Client: The target is a DUF4387 domain-containing protein from Bacillaceae.

Target sequence: MKTLKDYAYMLRSKNAGPFNLTFDIIFHNQESYLKVVNSYIISQDKIAELYGCDPEQVQIYEYEKVSSIKISIPRRYPSGDIHDTDVFGAQQHVPLMNLEI

Starting minibinder sequence: GPPKVMKLAVEVRGATLFLEVDEDIVVEAELEEGEEAEENAESVRKLREIFRKVKRGELNLLELKIEIMDLADIEMEEANQ

Here is the predicted structure of the unmutated complex.
């Protein structure tokens, strides 16, 4: 059984302004990229389930020529809010890493 | 395996800029006349910096992919403004 981290060279999260988070999945190679894309496991519904957001607010961008996926979701708390435990958005990728493919 | 020699090329066709890796087009950027005043935007500066690094041999393939994903972040922020 493989998870997303097994296909990804790099998995990172970061802020996109104060109200959104983005995740970058940079795959080892084109074969790994296509395997994950064609599994259809990375979808608006699945991401919304993992992160507790509205699936219509999940944006998924497939950058085939660089074997990469970008995902944008709304933050639960804006960056810098007193409830925010990750101001730079750099620690949010763990649920995505463990996603079974 | 052994490291591959990366073939990088830059091409302009009309108003479109192409960055190629191993004969694949990995970045396409379109310049429009009305948008030339916006060429000083952060995304334009980032793209030119990527271009310079590629020409100087300062990026391996993985670093280039990371730079392209950073460019996409900048473009998304600009689209939201």
């Amino acid at each position: 059984m493989k998870t997303l981290k097994d296909y990804a060279y790099m998995l990172r999260s970061k802020n996109a302004g104060p109200f959104n988070l983005t995740f970058d999945i940079i795959f080892h190679n084109q074969e790994s990229y296509l395997k994950v894309v064609n599994s259809y496991i990375i979808s608006q519904d699945k991401i919304a389930e993992l992160y507790g957001c509205d699936p219509e607010q999940v944006q998924i961008y497939e950058y085939e020529k660089v074997s990469s996926i970008k995902i944008s979701i709304p933050r639960r708390y804006p960056s810098g809010d007193i409830h925010d435990t990750d101001v730079f958005g750099a620690q949010q990728h763990v649920p995505l890493m463990n996603l079974e493919i | 395996g052994p490291p591959k020699v990366m073939k990088l090329a830059v091409e302009v066709r009309g108003a479109t800029l192409f960055l190629e890796v191993d004969e694949d087009i990995v970045v396409e950027a379109e310049l429009e006349e009305g948008e030339e005043a916006e060429e000083n935007a952060e995304s334009v500066r980032k793209l030119r910096e990527i271009f310079r690094k590629v020409k100087r041999g300062e990026l391996n393939l993985l670093e280039l992919k990371i730079e392209i994903m950073d460019l996409a972040d900048i473009e998304m922020e600009e689209a939201n403004q």

Consultant: Every structure and effect here is predicted, with no binding measurements involved.

Client: What does D73L do to the binder?

Consultant: D73, on the binder's second helix, forms salt bridges with target K14 and K70, close to the like-charged target D24. Leucine brings a large predicted loss. No reliable pose emerges, but pairing with the lysines probably outweighs any repulsion from D24.

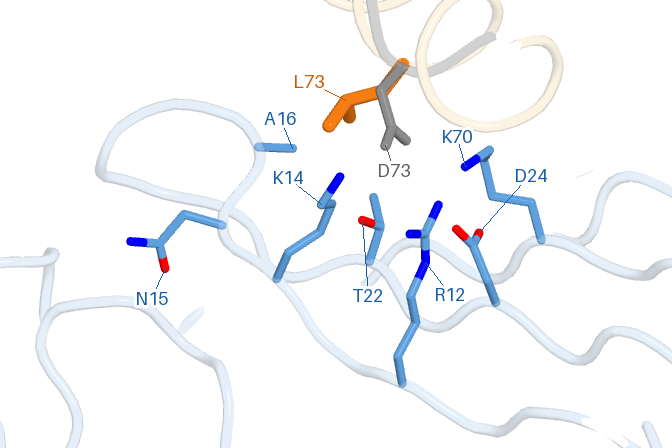
D73L is overlaid on the earlier pose, with the old side chain gray, the new one orange and target residues, including K14, D24 and K70, blue. Throughout, dashed lines are the polar contacts of just the one model drawn; the discussion ignores those that don't recur across predictions.

Client: And M6E?

Consultant: M6, on the binder's first strand, has no stable target contact. The variant scores above the start and becomes the reference. E6 makes no steady contact either, but binder L8 now rests against target K65, so the benefit may be indirect.

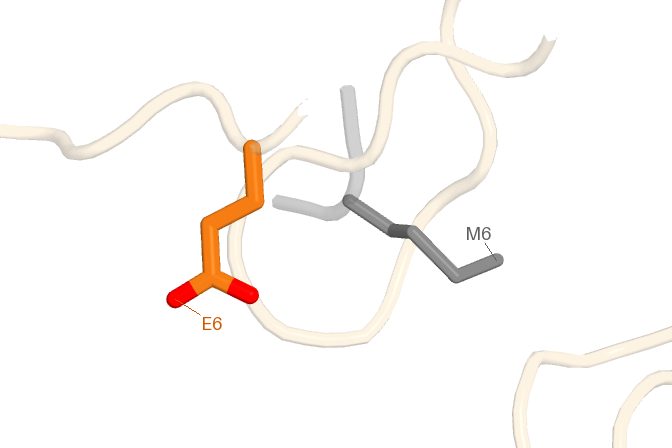
M6E is shown with the old binder overlaid on the new pose and no target residue close enough to draw.

Client: What about I66E+D73S?

Consultant: Binder I66, on the second helix, lies against target M10 and I26, while D73 pairs with the two target lysines. This variant ranks far worse, with no dependable pose. Charging a hydrophobic contact and removing salt bridges could both hurt, and their shares cannot be separated.

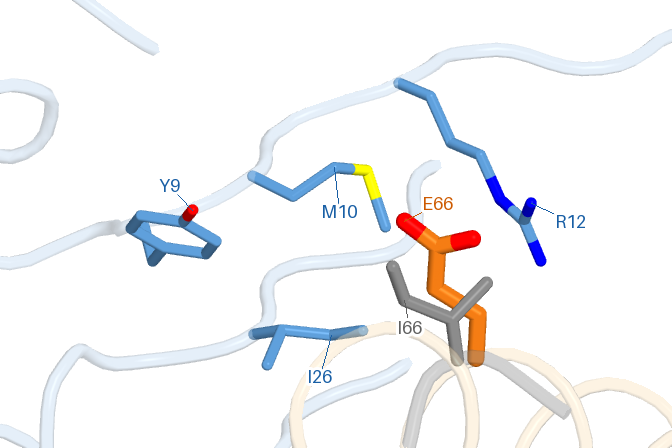
I66E is shown with target Y9, M10, R12 and I26.

Client: How does K65V fare?

Consultant: Binder K65 leans on target I26 and V66 and hydrogen-bonds to target S67. Valine is predicted to diminish binding. It keeps both packing partners but loses the hydrogen bond, and binder I66, I68 and A72 lose touch with target I26, V66 and Y63, respectively. The longer lysine may help seat the whole helix.

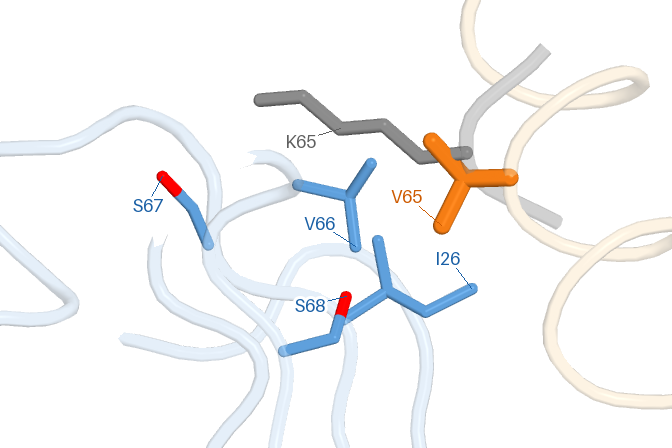
K65V appears beside target I26, V66, S67 and S68.

Client: What happens with A72E?

Consultant: Binder A72 sits against target Y63. Glutamate scores far below the reference. The binder's placement becomes uncertain, perhaps because a larger, charged group fits poorly against that ring.

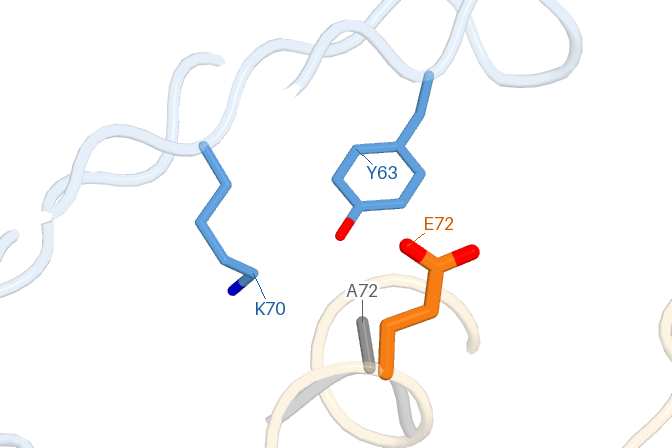
A72E is overlaid on the earlier pose near target Y63 and K70.

Client: And I68Q, a helical turn earlier?

Consultant: Binder I68 contacts target V66. The predicted loss is large. Glutamine still reaches that valine, so the contacts alone do not explain it, though a polar amide is plausibly a poor partner for a hydrocarbon side chain.

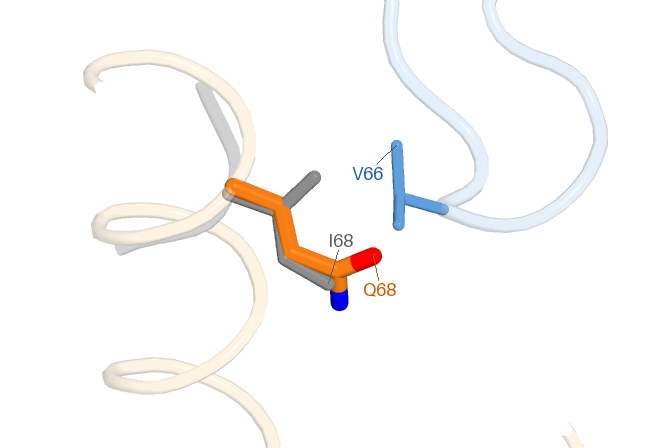
I68Q is shown next to target V66.

Client: What does D70Y do?

Consultant: Binder D70 makes salt bridges with target R12 and K14. With tyrosine, predicted affinity is much lower. There is no trustworthy pose to inspect, but a bulky neutral ring presumably cannot replace the acid at this positive patch.

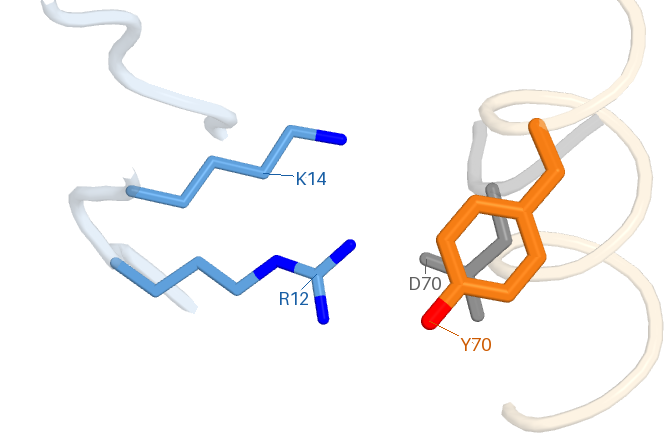
D70Y appears with target R12 and K14.

Client: How about I66Y?

Consultant: Binder I66 nestles against target M10 and I26. Tyrosine ranks far worse than the reference. The complex has no well-defined arrangement, and the ring may simply be too big for this spot.

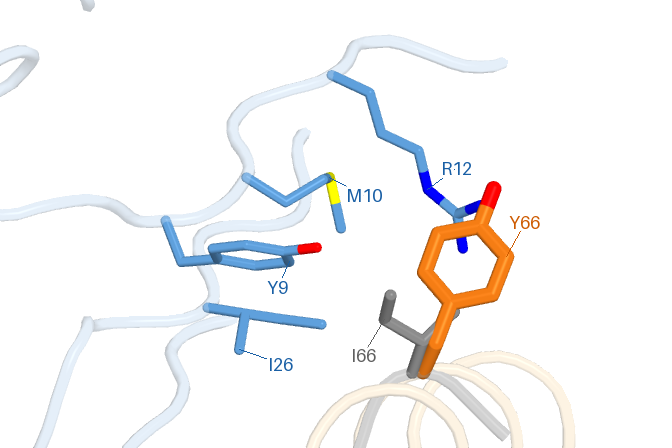
I66Y is shown among target Y9, M10, R12 and I26.

Client: What comes of M76E?

Consultant: Binder M76, late in the second helix, lies along target Y61 and K70. The change gives a predicted loss. Glutamate only grazes target Q59, K70 and S72, suggesting that a charge near the lysine does not make up for methionine's nonpolar packing.

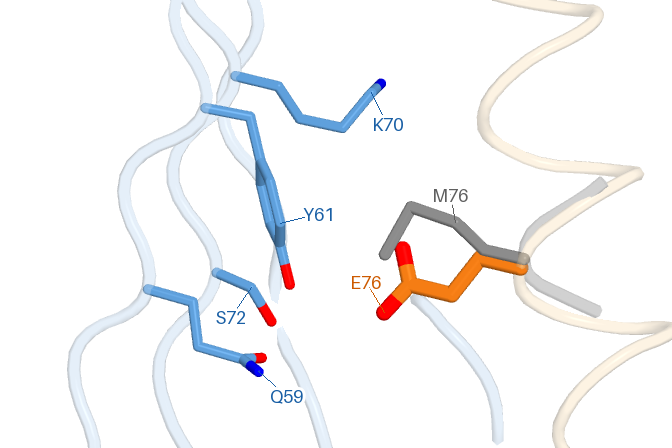
M76E appears with target Q59, Y61, K70 and S72.

Client: And I68L?

Consultant: The binder's isoleucine rests on target V66. Its isomer leucine scores far below it. L68 hardly reaches the valine, and binder I66 loses its contact with target I26. Shape seems to matter here, perhaps through branching close to the backbone.

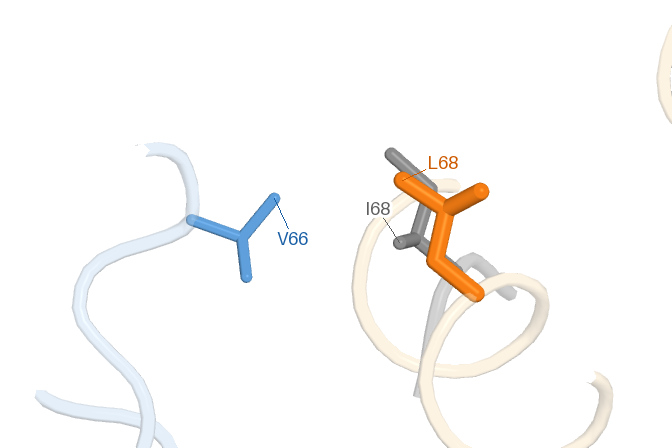
I68L is shown beside target V66.

Client: What is the effect of M69Q?

Consultant: Binder M69 occupies the middle of the interface, touching target D24, I26, Y63, S68 and K70. Glutamine is predicted to diminish binding sharply. No convincing pose remains. Although similar in length, an amide is probably costlier to bury against the target's strands than methionine's thioether.

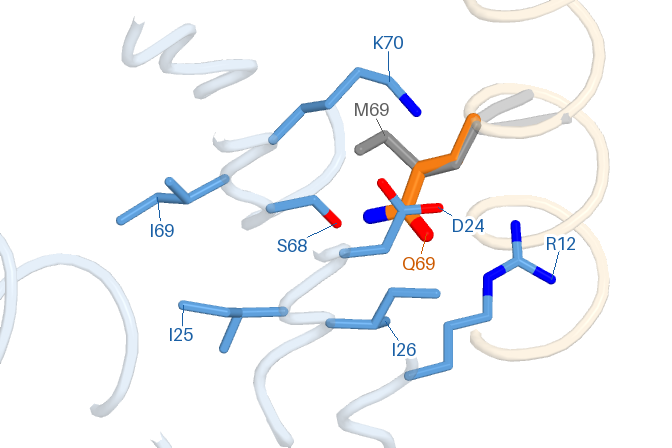
M69Q is overlaid on the earlier pose among target residues including D24, I26, S68 and K70.

Client: How does L62N compare?

Consultant: Binder L62, early in the second helix, touches target Y9. Asparagine gives a predicted gain and joins M6E in the reference. It touches the same tyrosine, so the contacts offer no clear reason. A smaller polar group may suit the edge of the interface.

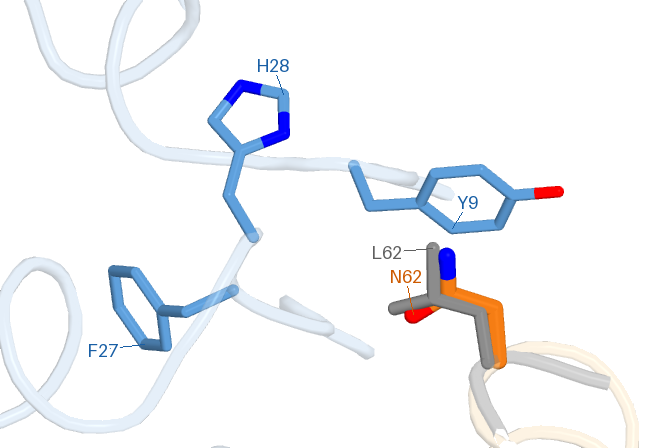
L62N appears with target Y9, F27 and H28.

Client: What does M76E do on this reference?

Consultant: Binder M76 still lies against target Y61 and K70. This time the variant ranks far worse. Glutamate holds no lasting target contact, which again points to the value of methionine's packing.

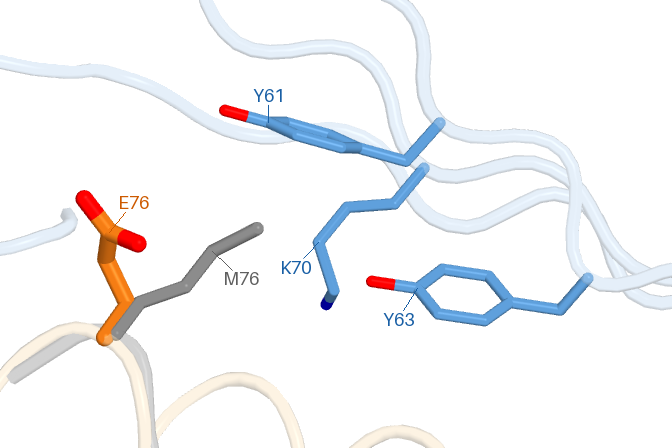
M76E is shown with target Y61, Y63 and K70.

Client: And I66V?

Consultant: Binder I66 meets target M10 and I26. Predicted affinity is essentially unchanged, so the reference keeps isoleucine. Valine retains both partners and adds target Y9, while binder M69 loses a backbone hydrogen bond to target K70. A compact, branched hydrophobic residue appears sufficient.

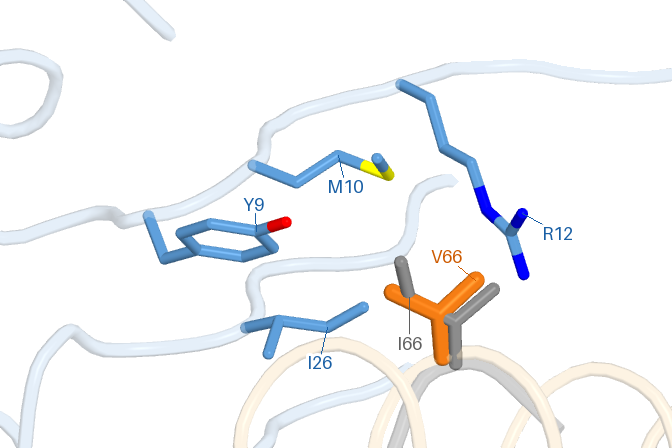
I66V appears among target Y9, M10, R12 and I26.

Client: What about V10I+I68V?

Consultant: Binder V10, on the first strand, has no steady target partner, and I68 touches target V66. The pair is predicted to boost binding, and both changes enter the reference. Binder I10 gains no stable contact, V68 keeps its hold on the valine, and binder K65 gains a hydrogen bond to the backbone of target F27. Valine preserves the branching that leucine and glutamine lack, but neither change can be credited alone.

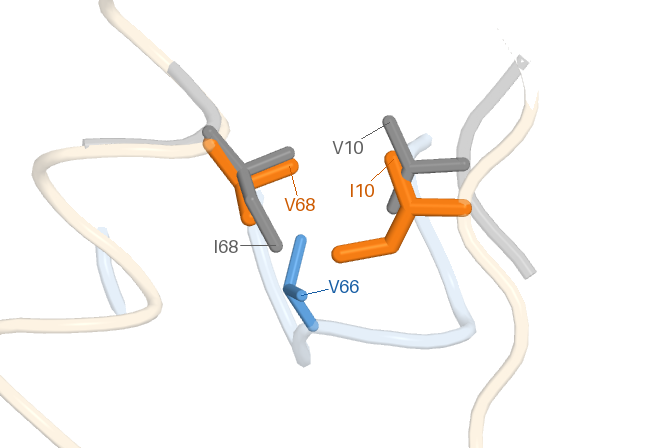
V10I+I68V is shown with target V66.

Client: How does D70S+A72F turn out?

Consultant: Binder D70 pairs with target R12 and K14, and A72 abuts target Y63. The result is a large predicted loss. Serine offers a hydrogen bond to R12 in place of the salt bridges, phenylalanine still meets Y63, and binder K65 loses its bond to target F27. Lost charge, added bulk or both could be responsible.

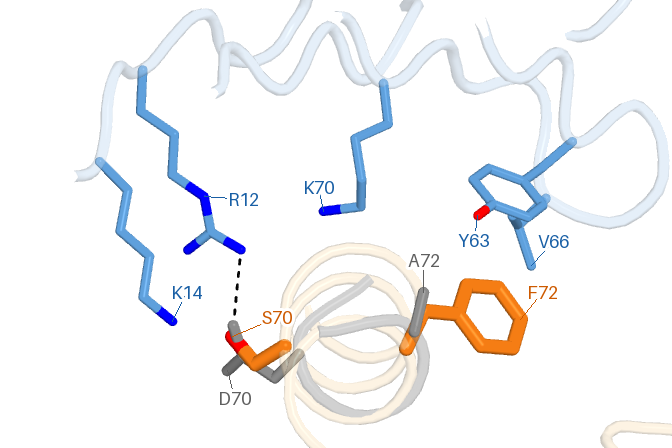
D70S+A72F appears with target R12, K14, Y63, V66 and K70.

Client: And K7E+D22Y?

Consultant: K7 and D22, on the binder's first and second strands, make no persistent target contact. The variant scores below the reference. Neither new residue engages the target steadily, so the contacts leave this unexplained.

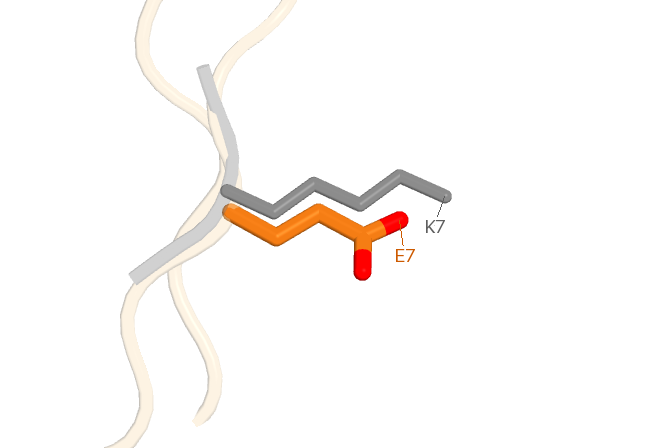
K7E is shown with no target residue near enough to draw.

Client: What about K7E+L71A?

Consultant: Like K7, binder L71 lacks a steady target partner, although it lies on the second helix. Predicted affinity is much lower. Neither replacement makes a stable contact. Trimming the leucine might weaken the binder's own packing, but K7E is never tested alone, so the cause stays open.

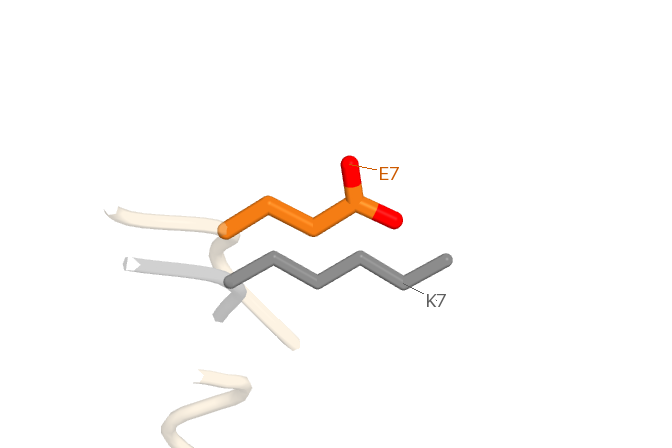
K7E appears in close-up, without any target residue in drawing range.

Client: Which design is best overall?

Consultant: The one carrying M6E+V10I+L62N+I68V. It ranks far better than the start, and its interface is predicted with confidence.

Final sequence: GPPKVEKLAIEVRGATLFLEVDEDIVVEAELEEGEEAEENAESVRKLREIFRKVKRGELNLNELKIEVMDLADIEMEEANQ

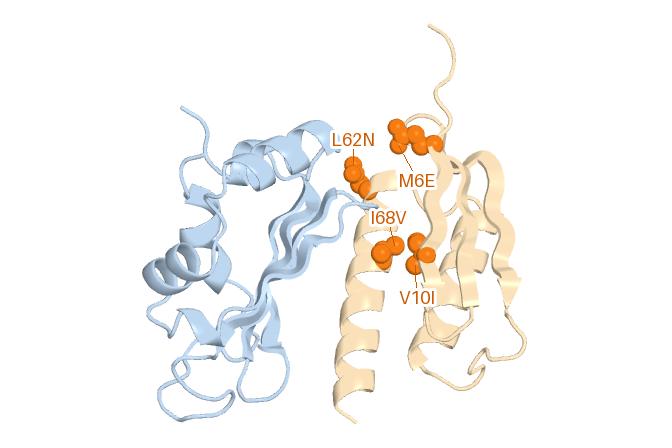
The final complex shows the target in pale blue, the binder in pale orange and the side chains that differ from the start as orange spheres.

Client: What does this target want from a binder?

Consultant: The predictions favor a helix that lays nonpolar side chains across the target's strands, with acids alongside. Binder M69 fills the centre, and M76 covers target Y61 and K70. Binder D70 pairs with target R12 and K14, and binder D73 with target K14 and K70.

Around these, they favor compact residues: isoleucine or valine at binder 66 against target M10 and I26, valine or isoleucine at binder 68 against target V66, and alanine at binder 72 against target Y63. Lysine at binder 65 supplies both packing and a hydrogen bond. Asparagine is preferred to leucine at binder 62, and glutamate to methionine at binder 6, near where binder L8 meets target K65.

They argue against neutralizing binder D70 or D73, putting polar or charged groups at 68, 69, 72 or 76, placing a large ring at 66, or using valine at 65 or leucine at 68. Binder positions without target contacts also need care, since changes there can move predicted binding in either direction.